Scientist: The target is a DUF1824 domain-containing protein, with this sequence: MTTAILPRGFSSTAVYIDQISRVNQQYFAHTAAFSKQLAIDELAAIWAECRTPNWDGYDAYPVQESTRNYAYAVIQALPLGFPLPSVGAEPDGHLTLDWYRDSHWTISISVSPDGKLYYAALLGNSDPRGSEPFLGEIPKRLLSLIQEVALAKN

The starting minibinder is: SKKLSEKNYRQLVLLARQLVRMAEENPEEIGPVMRRFLEKLRELRELSKNGGDVDALRAVFEQMKDLLEENGIKVPADFEFELEDED

Structure prediction before any mutation:
Amino acid sequence: MTTAILPRGFSSTAVYIDQISRVNQQYFAHTAAFSKQLAIDELAAIWAECRTPNWDGYDAYPVQESTRNYAYAVIQALPLGFPLPSVGAEPDGHLTLDWYRDSHWTISISVSPDGKLYYAALLGNSDPRGSEPFLGEIPKRLLSLIQEVALAKN
Amino acid sequence: SKKLSEKNYRQLVLLARQLVRMAEENPEEIGPVMRRFLEKLRELRELSKNGGDVDALRAVFEQMKDLLEENGIKVPADFEFELEDED
């Protein structure tokens, strides 16, 4: 029997809720170093919320520390000046890193406990998707997709 | 005019990515689901570009939700159709 707890949803609390909060944080961040710290702070808050079983009220799997450590490493591996992701969590225990500009320019990357990065993107009229291992550096393919989302002209 | 909310688009992209992982694990069962979901997502985006018929937007969104539920795919608890105003 599934417990009917009013859930906040997987990853939705950190990813979808407060454009005003992200904008205000950006106004206070004047360097790339501050920008990464904001994403790192968000990661810490998400992991604190999502590290226990059933964190979404629908039997979500807890986010493991190894997953948190991989997400931290991915954020730290972003080149200087790259846009900051939003951080969230999924019911399967993955963490998400999302870049959203608008409905036609977005990329979502999930981080698994074993360091595999799954991605889906909308780039104008295309929808590239796939997976890549994280081996200490962000794959060039993913860096290119993030850059296209952030900097592309329609 | 009205468009599908940013929240809904973010949820749909996250679900697409979840389908990528599931399709790697079970390509014969989930591959077709992923492809149909992406086809619907493109349809939804085209409807939004053209000033969005609200009834059509809702119908496509609900079809995508039904597709996931019929295949046992977990969705966000707050995965409900939302509109916002265009500028």

Colleague: Every structure and outcome here is a computed prediction, plausible but unverified by measurement.

Scientist: The binder's Y9, in helix 1, rests against the target's S103. Tell me whether Y9W affects binding.

Colleague: It seems to: predicted binding improves greatly, and this design becomes the template for further swaps. W9 still meets S103, while the binder's R21 stops packing against the target's D92. The larger ring may cover the surface better, but the contacts don't explain so large a gain.

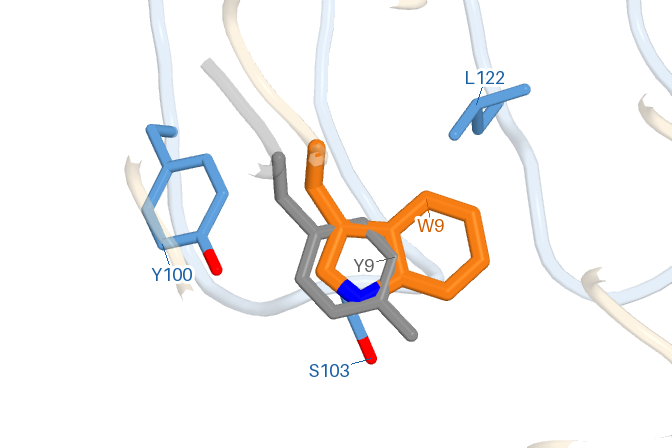
Y9W near the target's Y100, S103 and L122, with the old side chain gray, the new one orange and target residues blue. Throughout, dashed lines are the polar contacts of just the one model drawn; the text goes by what most predictions agree on, which may be fewer bonds.

Scientist: Next door, R10 forms a salt bridge with the target's D98 and lies against its Y100. How does R10F alter the interaction?

Colleague: The predicted interaction is sharply diminished, so R10 stays. No reliable bound arrangement emerges. Phenylalanine cannot pair with a carboxylate, which probably accounts for the loss.

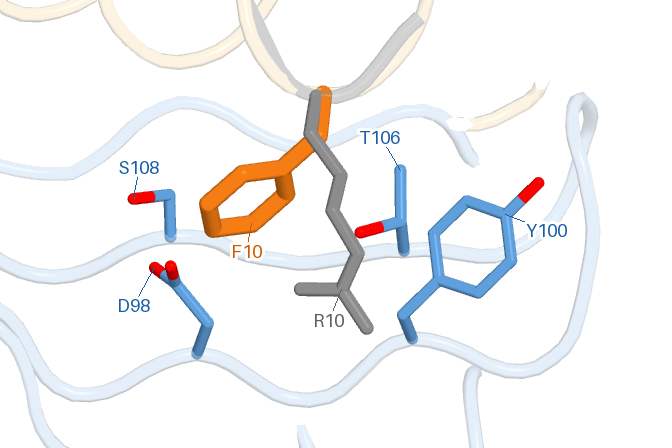
R10F laid onto the template's pose, with the target's D98, Y100, T106 and S108.

Scientist: Also in helix 1, Q18 grazes the target's E90, while E24 makes a salt bridge to its K116 and a hydrogen bond to its S131. Rate Q18S+E24F: helps, hurts, or neutral?

Colleague: It hurts badly in the prediction, and neither swap is kept. The binder can't be placed with confidence. Losing the glutamate's polar bonds is a plausible cause, but this design can't separate the two swaps.

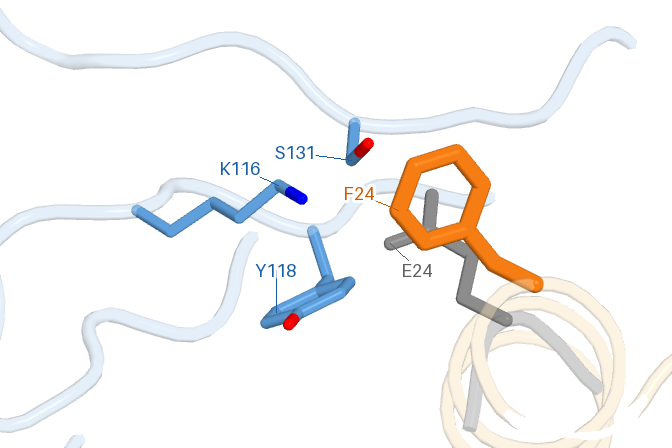
E24F laid onto the template's pose, with the target's K116, Y118 and S131.

Scientist: Does E24N alone, replacing that same partner of the target's K116 and S131, affect binding?

Colleague: It seems to: modelled binding weakens greatly, so the template stands. The complex is again uncertain. Asparagine can form hydrogen bonds, but it is shorter and uncharged, suggesting that the site needs glutamate's reach, its charge, or both.

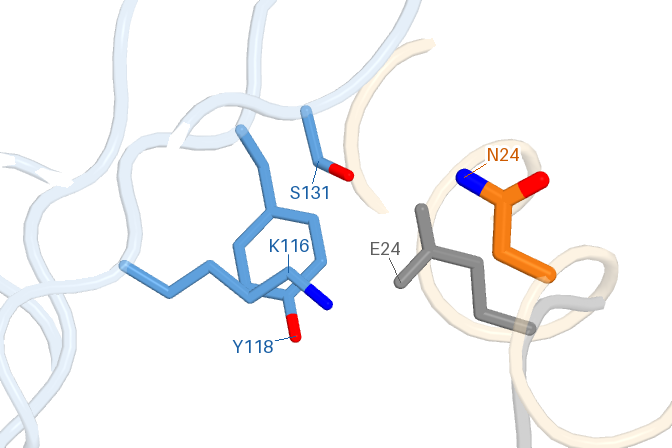
E24N overlaid on the template's pose, beside the target's K116, Y118 and S131.

Scientist: R17, midway along helix 1, pairs with the target's E90, hydrogen-bonds to its S108 and S110, and presses against its I109, Y118 and Y119. State how R17D alters the interaction.

Colleague: The computed interaction is greatly diminished, and the swap is dropped. There is no dependable structure to inspect. Aspartate would bring a negative charge close to the target's strands, where it may be poorly hydrated and repelled by E90.

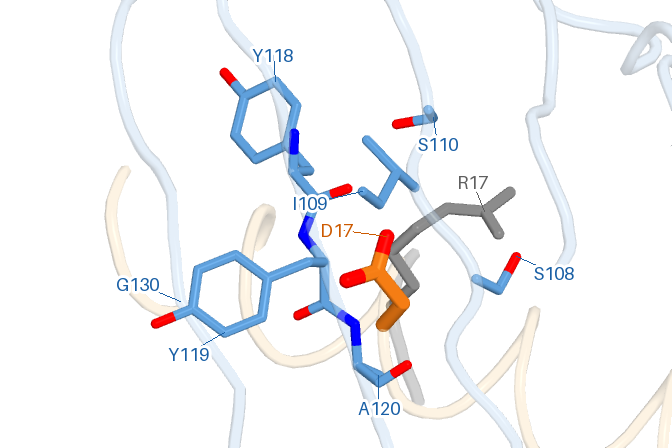
R17D laid onto the template's pose, with the target's S108, S110, Y118 and Y119.

Scientist: Back at E24, with its bonds to the target's K116 and S131, how would you rate E24Y?

Colleague: It hurts predicted binding severely, so E24 remains. No convincing complex forms. Tyrosine's hydroxyl apparently can't stand in for a carboxylate, and every replacement tried here removes the charge that complements K116.

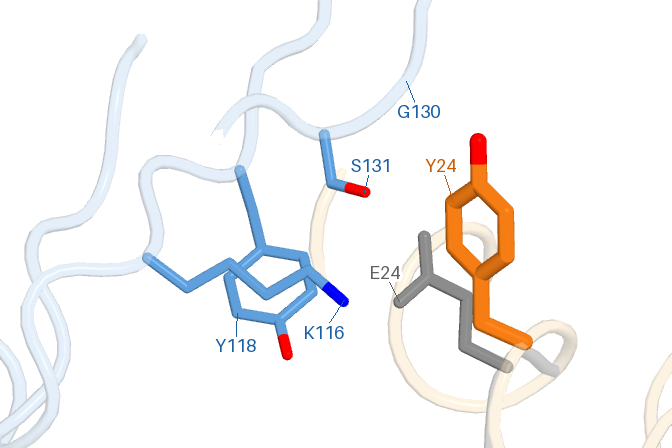
E24Y overlaid on the template's pose, near the target's K116, Y118, G130 and S131.

Scientist: V13 in helix 1 sits against the target's A120 and L122. K49 in helix 2 touches the target's H104 and hydrogen-bonds to its N125. Tell me whether V13R+K49N affects binding.

Colleague: Binding is expected to weaken greatly, and both swaps are discarded. The binder's placement becomes unreliable. A long, charged arginine probably suits valine's nonpolar patch poorly, though losing the lysine's contacts could also matter.

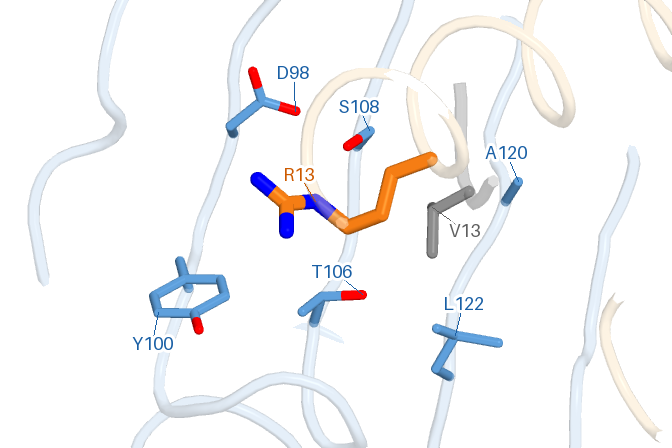
V13R with the target's D98, Y100, T106, S108, A120 and L122.

Scientist: The binder's Q18 only brushes the target's E90. What does Q18H do to the interaction?

Colleague: It leaves the predicted interaction essentially unaltered, so the template keeps Q18. H18 lies against E90 and hydrogen-bonds to it, and the binder's R21 gains packing with the target's D92 and H94. Perhaps the new polar contacts merely repay the cost of displacing water.

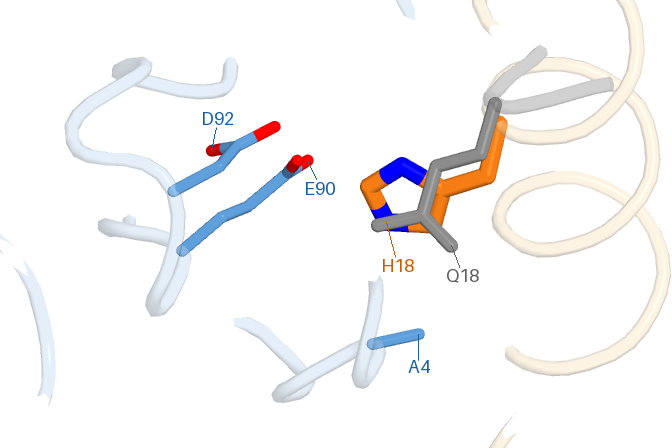
Q18H with the target's A4, E90 and D92.

Scientist: R17 still has its salt bridge to the target's E90 and its hydrogen bonds to the target's S108 and S110. Rate R17A.

Colleague: It helps greatly in the prediction, and this becomes the template. A17 tucks against the target's S108 and Y119. Elsewhere, the binder's W9 reaches the target's L122, R10 hydrogen-bonds to the target's S86, and V13 meets the target's T106. A small side chain may let helix 1 settle better onto the strands. Arginine's bonds look dispensable, so the trouble with R17D probably lies in aspartate itself.

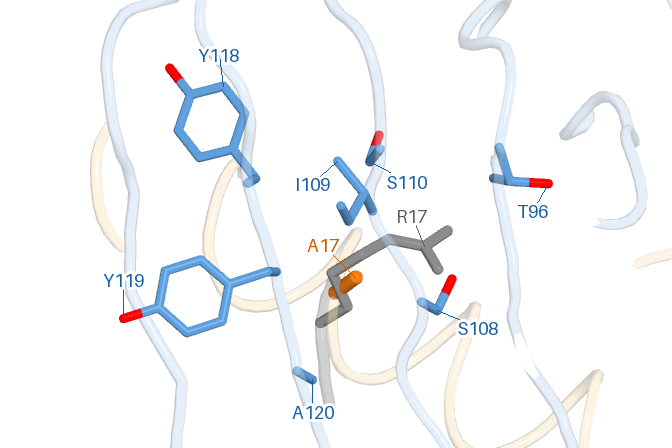
R17A with the target's T96, S108, S110, Y118 and Y119.

Scientist: L14 in helix 1 leans on the target's E90 and T96, while M34 in helix 2 has no consistent contact with the target. Does L14A+M34F affect binding?

Colleague: It seems to: predicted binding improves, and both swaps enter the template. A14 just skims the target's E90, T96 and S108, while F34 lies against its R129. Less nonpolar bulk beside a glutamate could help, as could an aromatic ring beside an arginine, but neither swap can be credited alone.

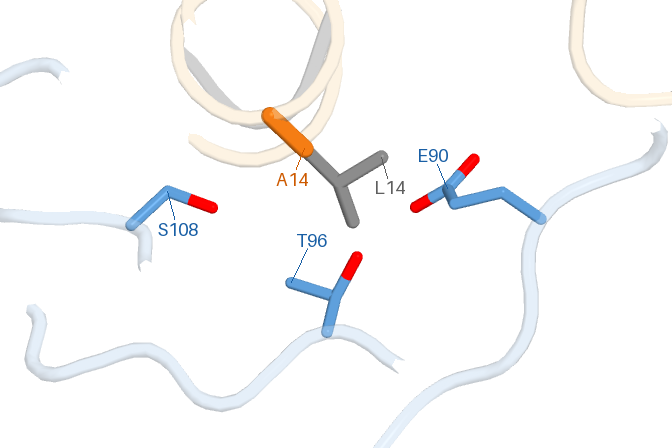
L14A with the target's E90, T96 and S108.

Scientist: A17 now nestles against the target's S108 and Y119. State how A17H alters the interaction.

Colleague: The modelled interaction is sharply diminished, so A17 stays. No trustworthy binding arrangement appears. The ring probably crowds a spot where the helix approaches the strands closely, and it can't bend away as arginine can.

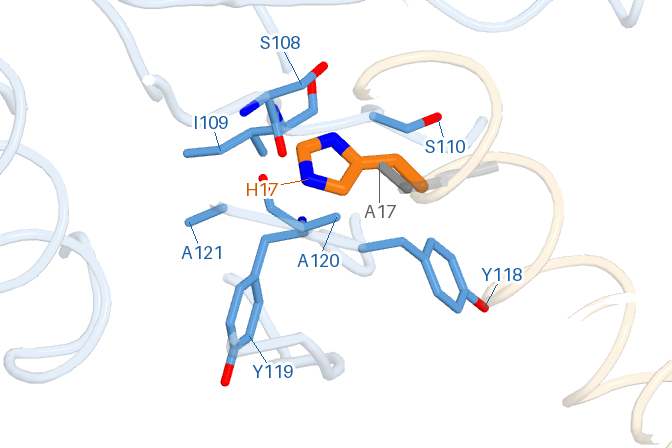
A17H laid onto the template's pose, with the target's S108, S110, Y118, Y119 and A120.

Scientist: R21 in helix 1 has a salt bridge to the target's D92, a hydrogen bond to its H94, and packing against H94 and its Y118. Does R21K help, hurt, or neither?

Colleague: It is about neutral for predicted binding, and the template keeps R21. K21 retains the packing but loses both polar bonds. That suggests the long side chain's packing may count for more than those bonds.

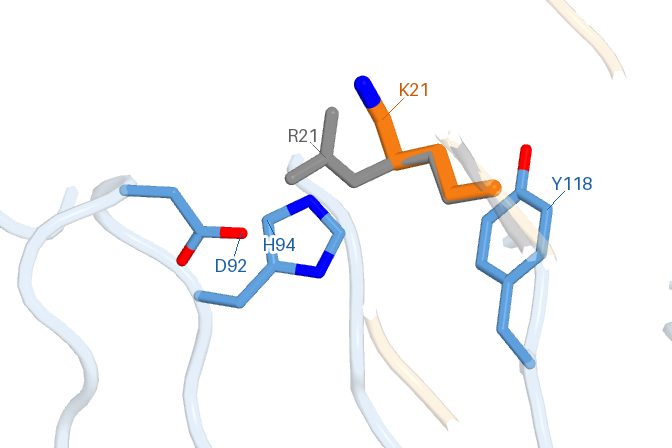
R21K with the target's D92, H94 and Y118.

Scientist: The binder's F34 rests on the target's R129. Tell me whether F34K affects binding.

Colleague: It doesn't appear to in the prediction, so F34 stays. K34 puts a positive charge near R129 without an evident penalty, perhaps because water screens it. The ring therefore seems inessential, which hints, without proving it, that L14A matters more in the earlier pair.

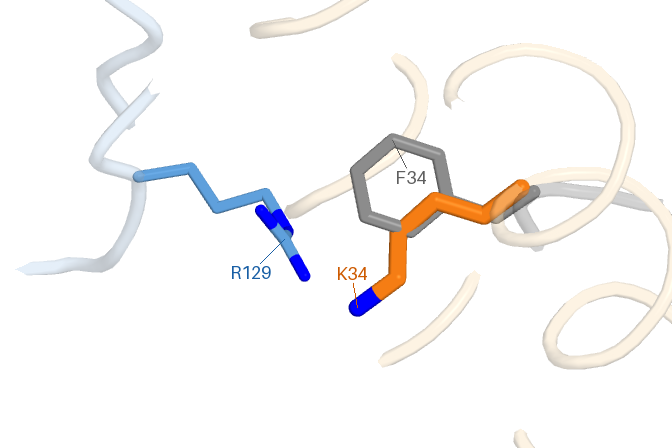
F34K with the target's R129.

Scientist: One turn along helix 2, L38 also touches the target's R129. How does L38Y alter the interaction?

Colleague: The computed interaction is much the same, and L38 is retained. Y38 contacts the target's D127 as well as R129, and the binder's Q18 now meets the target's D92. There seems to be room for a ring, but little reward for covering more of this charged surface.

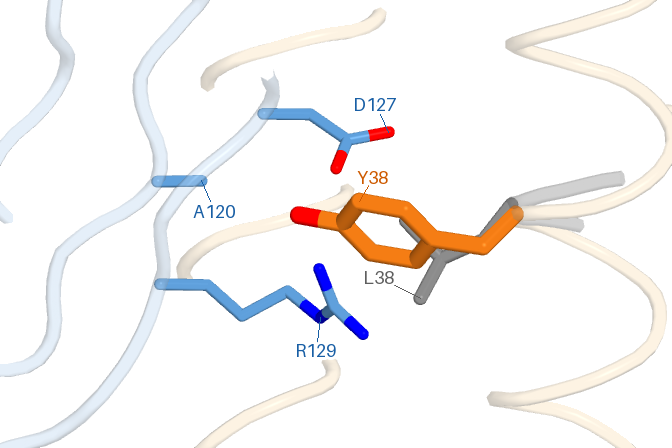
L38Y with the target's A120, D127 and R129.

Scientist: V13 now fits against the target's T106, A120 and L122, and Q18 against its E90. Rate V13E+Q18N.

Colleague: It hurts predicted binding severely, and the template is unchanged. The binder finds no well-defined position. Burying a charge in valine's place is the likely problem, as with V13R, although each comes with a second swap that could contribute.

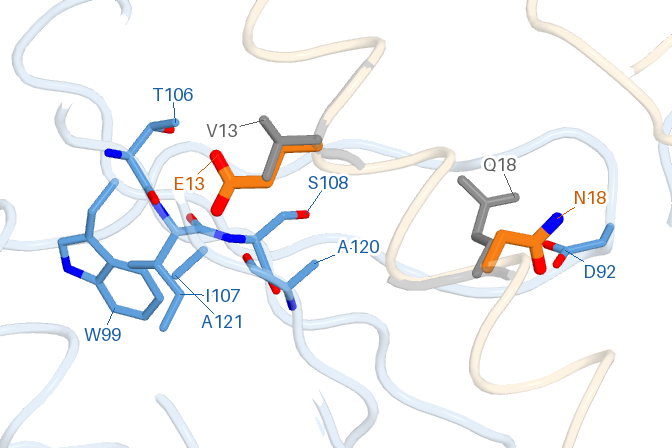
V13E+Q18N laid onto the template's pose, with the target's D92, T106, S108 and A120.

Scientist: Which design comes out best overall?

Colleague: The one carrying Y9W+L14A+R17A+M34F, predicted to bind far better than the start, with a confidently modelled interface. Its sequence is: SKKLSEKNWRQLVALAAQLVRMAEENPEEIGPVFRRFLEKLRELRELSKNGGDVDALRAVFEQMKDLLEENGIKVPADFEFELEDED

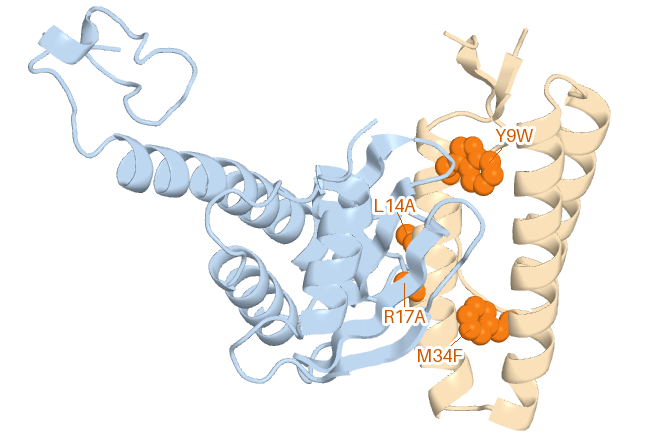
The whole final complex, with the target pale blue, the binder pale orange and side chains that differ from the start as orange spheres.

Scientist: What does this target want from a binder?

Colleague: The predictions favor helix 1 lying snugly across the target's strands, with a small residue at 17 and possibly at 14. They favor tryptophan at 9, against the target's S103 and L122, and probably a compact nonpolar residue at 13. Charge pairs flank this center: the binder's R10 with the target's D98, and the binder's E24 with the target's K116.

Binder positions 18, 21, 34 and 38 tolerate the single swaps tried, without clear gain. Helix 2 also joins R42 to the target's D127 and R45 to the target's backbone, though their importance is untested. The predictions argue against removing the charges at 10 and 24, placing aspartate or histidine at 17 and, less certainly, putting either charge at 13.